User: My target is ubiquitin-related modifier 1 homolog, a small eukaryotic protein, and my binder is a nanobody.

Target: MNSELEITLNFSGGAELLFGKIKLHTVKLPSQETWCMKKLLVWIKENLLKERPELFLQGGTVRPGILVLVNNADWELVGQLDYNLQNKDEIVFISTLHGG

Starting nanobody: QVQLVESGGGLVQAGDSLRLSCAASGRFFIYFSMGWFRQALGKEREFVAVIEGIGGSTYYTDSVKGRFTISRDNAKNTVYLQMNSLKPEDTAVYYCARARGDLDSDSVDESDYRYWGQGTQVTVSS

What is the site like?

Expert: The target's strands present hydrophobic Leu24, Leu67, Leu69, Val92 and Ile94 along with Thr8, Asn10, Ser12 and Glu90, while its loops add Gly13, Lys21, Ile22, Lys23, Asn72 and Asp74. Nanobody numbering is sequential along the chain. Every structure and outcome here is computed, with nothing measured.

User: Where does the nanobody's Asp102→Thr variant land relative to the parent sequence, the best design so far?

Expert: Far below it in predicted binding. Asp102, in CDR3, forms a salt bridge with the target's Lys23 and a backbone hydrogen bond to Asn10. Neutral threonine cannot keep that charge pairing, which may be why the variant has no reliable pose.

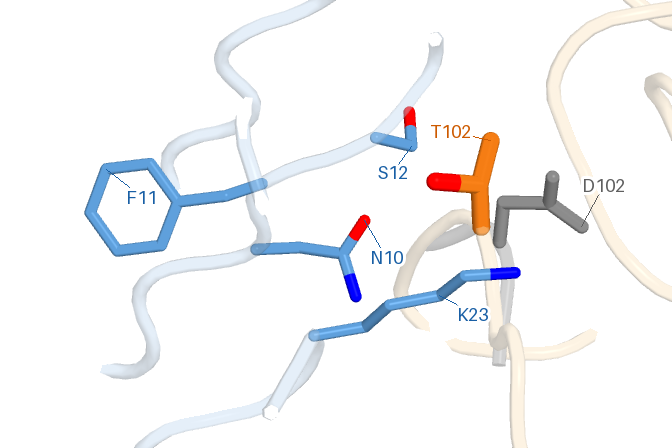
Asp102→Thr overlaid on the parent pose, with the old side chain gray, the new one orange, and target residues including Asn10 and Lys23 blue. These views use one predicted model apiece and draw its polar contacts as dashes; a bond that most other predictions lack is treated as absent in the text.

User: Is Leu103→Ser worth synthesizing for tighter binding?

Expert: No, it is predicted to bind much worse. This CDR3 leucine rests against the target's Leu24 while its backbone hydrogen-bonds to Lys23. Small, polar serine probably gives up the hydrophobic contact, and the model cannot place the variant with confidence.

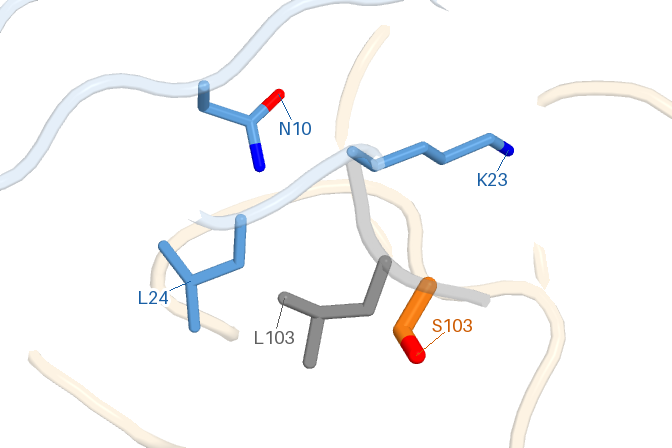
Leu103→Ser near target Asn10, Lys23 and Leu24.

User: If the binder carried Arg100→Tyr and Asp102→Tyr, would binding strengthen?

Expert: No, predicted binding weakens sharply. In the parent, these CDR3 residues form salt bridges with the target's Glu90 and Lys23, respectively. Tyrosines remove both charges and leave the pose uncertain, though the trial cannot apportion blame.

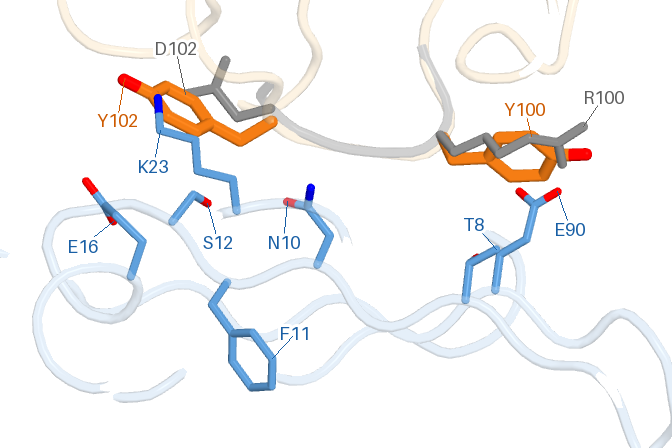
Arg100→Tyr and Asp102→Tyr overlaid on the parent pose, near target Asn10, Lys23 and Glu90.

User: Should I expect Arg98→Ser to boost binding?

Expert: No, expect a steep decline. Arg98, in CDR3, hydrogen-bonds to the target's Asn72, whereas serine, apparently too short, makes no lasting contact. The binder's Phe28 picks up the target's Ala73, but its Leu103 loses Leu24, suggesting a wider shift.

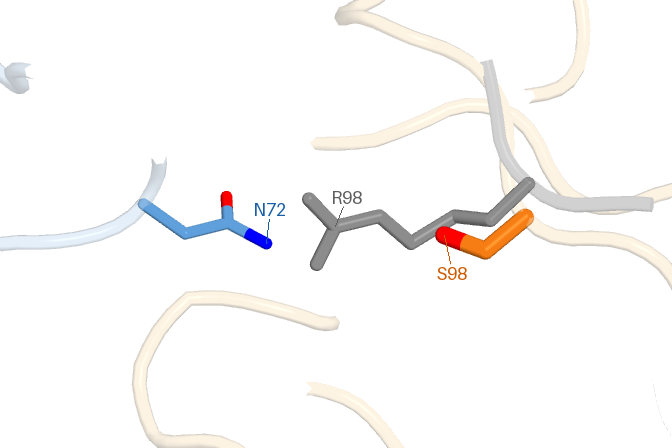
Arg98→Ser beside target Asn72.

User: How does Asp104→Asn compare with the parent sequence?

Expert: It comes out ahead in predicted binding and becomes the parent sequence. Asp104, in CDR3, only grazes the target's Lys21 and Lys23. Asparagine lies against Lys23 and hydrogen-bonds to the backbone of both lysines. The likely reason is that its amide can donate hydrogen bonds, which a charged aspartate side chain cannot.

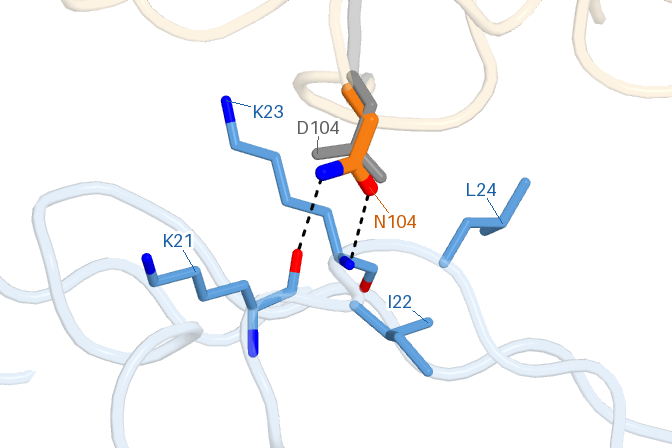
Asp104→Asn beside target Lys21, Ile22, Lys23 and Leu24.

User: Is a variant with Asp102→Trp and Tyr115→Leu worth making?

Expert: No, it probably binds far worse. Tryptophan puts a bulky ring in place of the charge paired with the target's Lys23, and leucine replaces a CDR3 tyrosine that just brushes Asn72. No dependable pose emerges. The earlier threonine result makes position 102 a suspect, without clearing Tyr115→Leu.

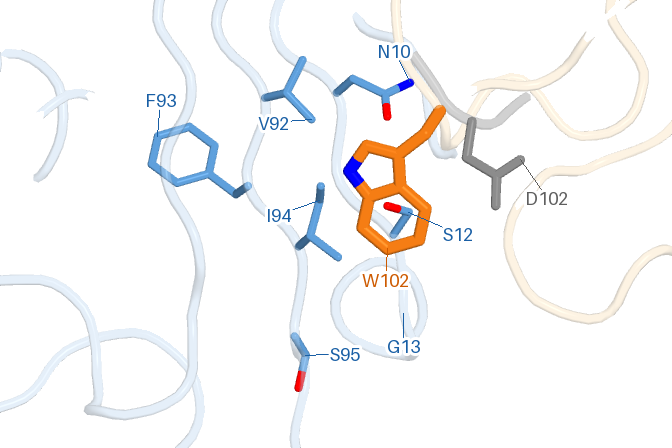
Asp102→Trp overlaid on the parent pose, near target Asn10, Ser12, Val92 and Ile94.

User: With Arg98→Asn and Asp102→Ile, would binding get stronger?

Expert: No, it is predicted to get much weaker. The mutations replace the side chains that reach the target's Asn72 and Lys23, and the binder's placement becomes unreliable. Both positions suffer when mutated alone, so either could be responsible.

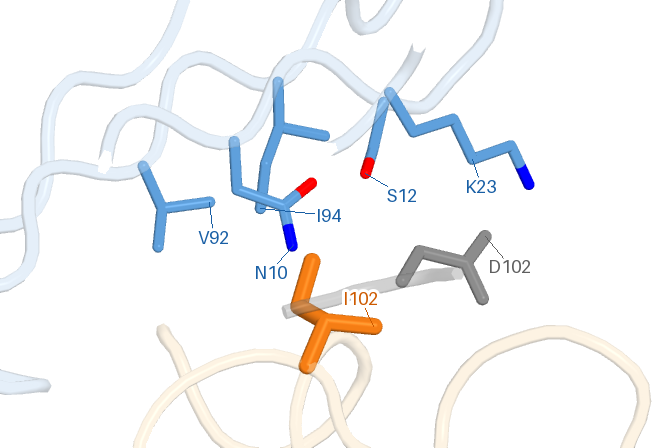
Asp102→Ile near target Asn10, Ser12 and Lys23.

User: Should I expect a boost from Phe28→Tyr with Ile30→Arg?

Expert: Yes, a boost is predicted, and both CDR1 mutations join the parent sequence. Phe28 lies against the target's Leu69 and Asn72; tyrosine keeps those contacts and reaches Leu67 too. Position 30 has no persistent target contact before or after. Broader coverage of the leucines is a plausible explanation, but neither mutation is tested alone.

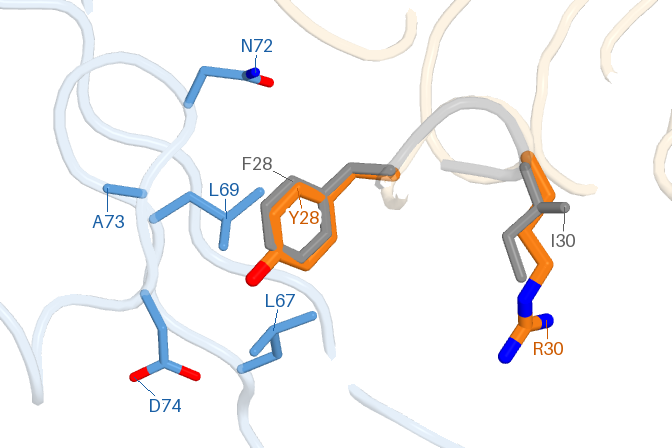
Phe28→Tyr and Ile30→Arg, with target Leu67, Leu69 and Asn72.

User: Where do Gly101→Ser and Tyr115→Arg together land?

Expert: Far below the parent sequence, by prediction. These CDR3 residues only skim the target, Gly101 at Asn10 and Tyr115 at Asn72, yet the variant has no trustworthy pose. Such light contacts don't explain the drop.

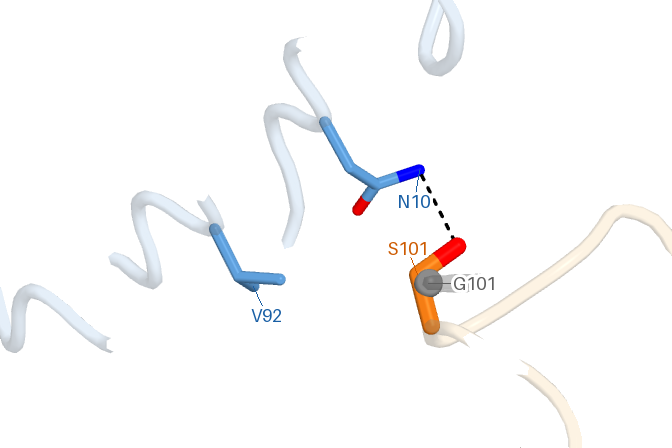
Gly101→Ser near target Asn10 and Val92.

User: Is Phe32→Leu worth synthesizing?

Expert: No, it is expected to bind far worse. Phe32, in CDR1, sits against the target's Leu69 and Val92. Leucine loses both and merely grazes Asn72, while the binder's Tyr28 loses its Asn72 contact. Hydrophobicity alone seems insufficient without the ring's size and shape.

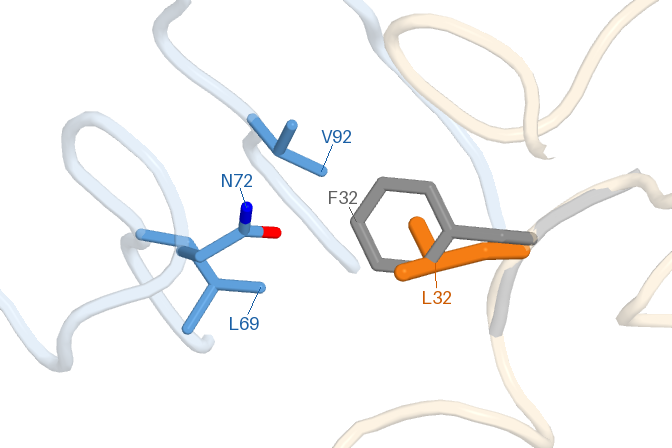
Phe32→Leu among target Leu69, Asn72 and Val92.

User: Would the binder hold more tightly with Tyr31→Asn?

Expert: No, its predicted hold weakens greatly. Tyr31, in CDR1, spans the target's Leu67 and Ile94, but asparagine keeps only Ile94. The binder's Tyr28 also loses Asn72, and its Ile54 loses Ser12. A short polar group appears to cover this hydrophobic patch poorly.

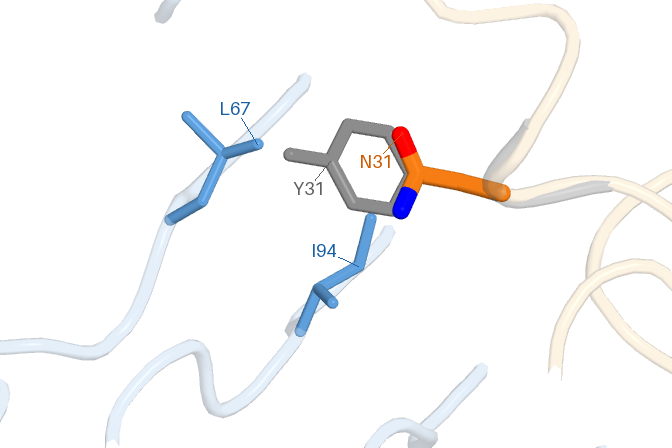
Tyr31→Asn beside target Leu67 and Ile94.

User: Should I expect Tyr28→Asp to help?

Expert: No, expect a large decline. Aspartate retains the target's Leu69 but gives up Leu67 and Asn72, and a new hydrogen bond from the binder's Tyr115 to Asn72 does not compensate. A small, charged side chain is probably a poor partner for the leucines.

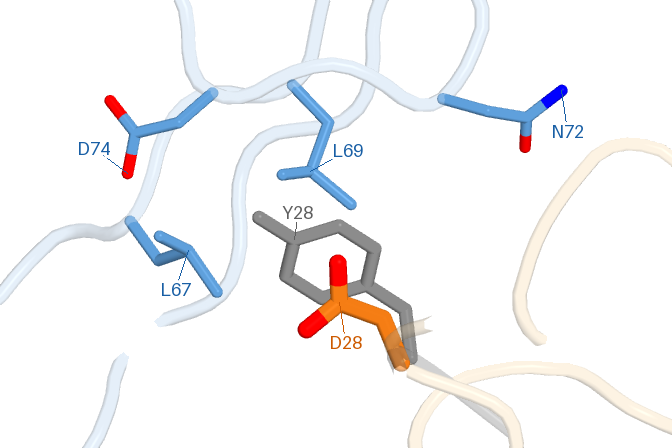
Tyr28→Asp near target Leu67, Leu69, Asn72 and Asp74.

User: Where does Gly101→Ser land by itself?

Expert: Far below the parent sequence in the predictions. The pose is again uncertain, so this mutation suffices for a large loss without Tyr115→Arg. Since glycine hardly meets the target's Asn10, its value may lie in allowing a loop shape or close fit that a side chain disrupts.

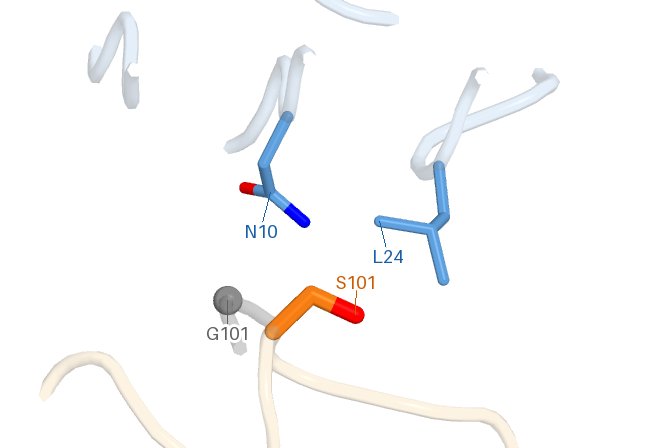
Gly101→Ser near target Asn10 and Leu24.

User: Is Tyr31→Val worth making?

Expert: No, it probably binds much worse. Like asparagine, valine keeps the target's Ile94 and loses Leu67, although here the binder's Tyr115 gains a hydrogen bond to Asn72. With polar and hydrophobic replacements both falling short, tyrosine's reach looks like the important property.

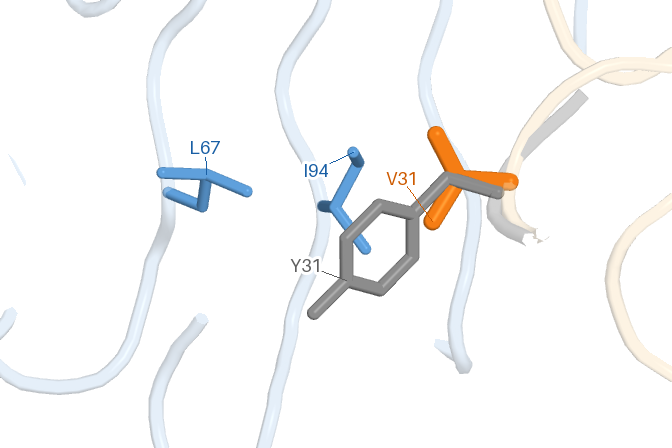
Tyr31→Val beside target Leu67 and Ile94.

User: If the binder carried Tyr28→Arg and Asn104→Lys, would binding strengthen?

Expert: No, it is predicted to weaken drastically. Arginine replaces the ring on the target's Leu67 and Leu69, and lysine replaces the amide bonded to the backbone of Lys21 and Lys23. The model finds no convincing pose. Lost packing or repulsion between lysines could each contribute.

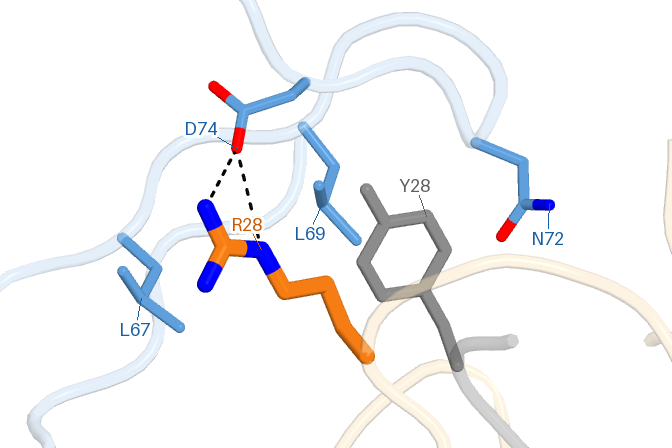
Tyr28→Arg near target Leu67, Leu69, Asn72 and Asp74.

User: Should I expect Arg100→Lys to boost binding?

Expert: Yes, a boost is predicted, and the mutation is carried into the parent sequence. Lysine stays against the target's Glu90 and keeps a positive charge, but arginine's salt bridge is gone. The contacts don't explain the gain.

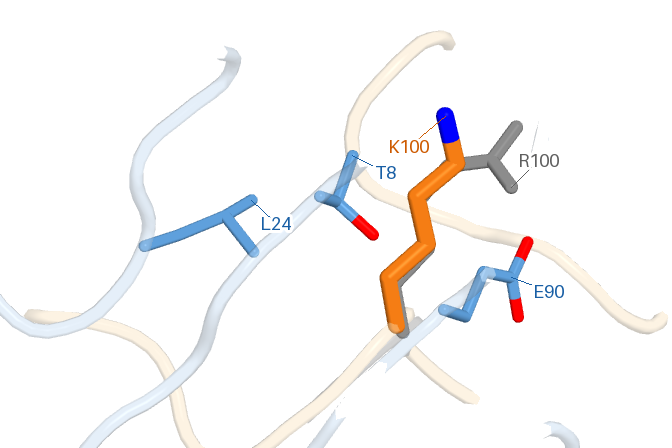
Arg100→Lys near target Thr8, Leu24 and Glu90.

User: Where does a variant with Tyr28→Trp and Tyr115→Glu land?

Expert: Below the parent sequence in predicted binding. Tryptophan keeps the target's Leu67, Leu69 and Asn72 and adds a hydrogen bond to the Asn72 backbone, while glutamate loses Tyr115's faint contact with Asn72. These contacts offer no clear reason for the decline, and either mutation could cause it.

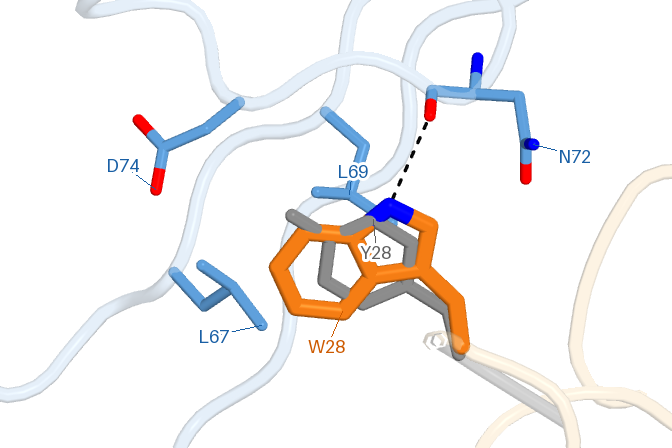
Tyr28→Trp near target Leu67, Leu69, Asn72 and Asp74.

User: Which design is best overall?

Expert: The one carrying Phe28→Tyr, Ile30→Arg, Arg100→Lys and Asp104→Asn. It is predicted to bind far better than the starting nanobody, with a confidently modelled interface.

Final nanobody: QVQLVESGGGLVQAGDSLRLSCAASGRYFRYFSMGWFRQALGKEREFVAVIEGIGGSTYYTDSVKGRFTISRDNAKNTVYLQMNSLKPEDTAVYYCARAKGDLNSDSVDESDYRYWGQGTQVTVSS

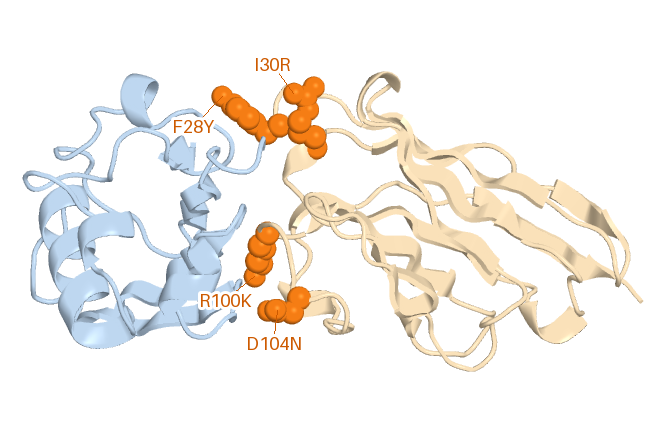
The final complex, with the target pale blue, the binder pale orange, and side chains that differ from the start as orange spheres.

User: What does this target want from a binder?

Expert: The predictions favor aromatic CDR1 side chains over the target's Leu67, Leu69, Val92 and Ile94, supplied by the binder's Tyr28, Tyr31 and Phe32. Smaller replacements fare badly, even hydrophobic ones.

In CDR3, they favor long Arg98 reaching the target's Asn72, acidic Asp102 paired with Lys23, hydrophobic Leu103 against Leu24, and the amide of Asn104 bonding to the backbone of Lys21 and Lys23. Lysine is preferred to arginine at binder position 100, beside the target's Glu90, and glycine to serine at 101.

The binder's Glu52 and Arg114 also form salt bridges with the target's Lys23 and Glu90, respectively, while its Ile54 meets Ser12 and Gly13 and its Asp112 meets Leu24, but no trial tests these positions. For predicted binding, avoid shrinking the CDR1 rings, shortening Arg98 or Leu103, removing Asp102's charge, or giving Gly101 a side chain.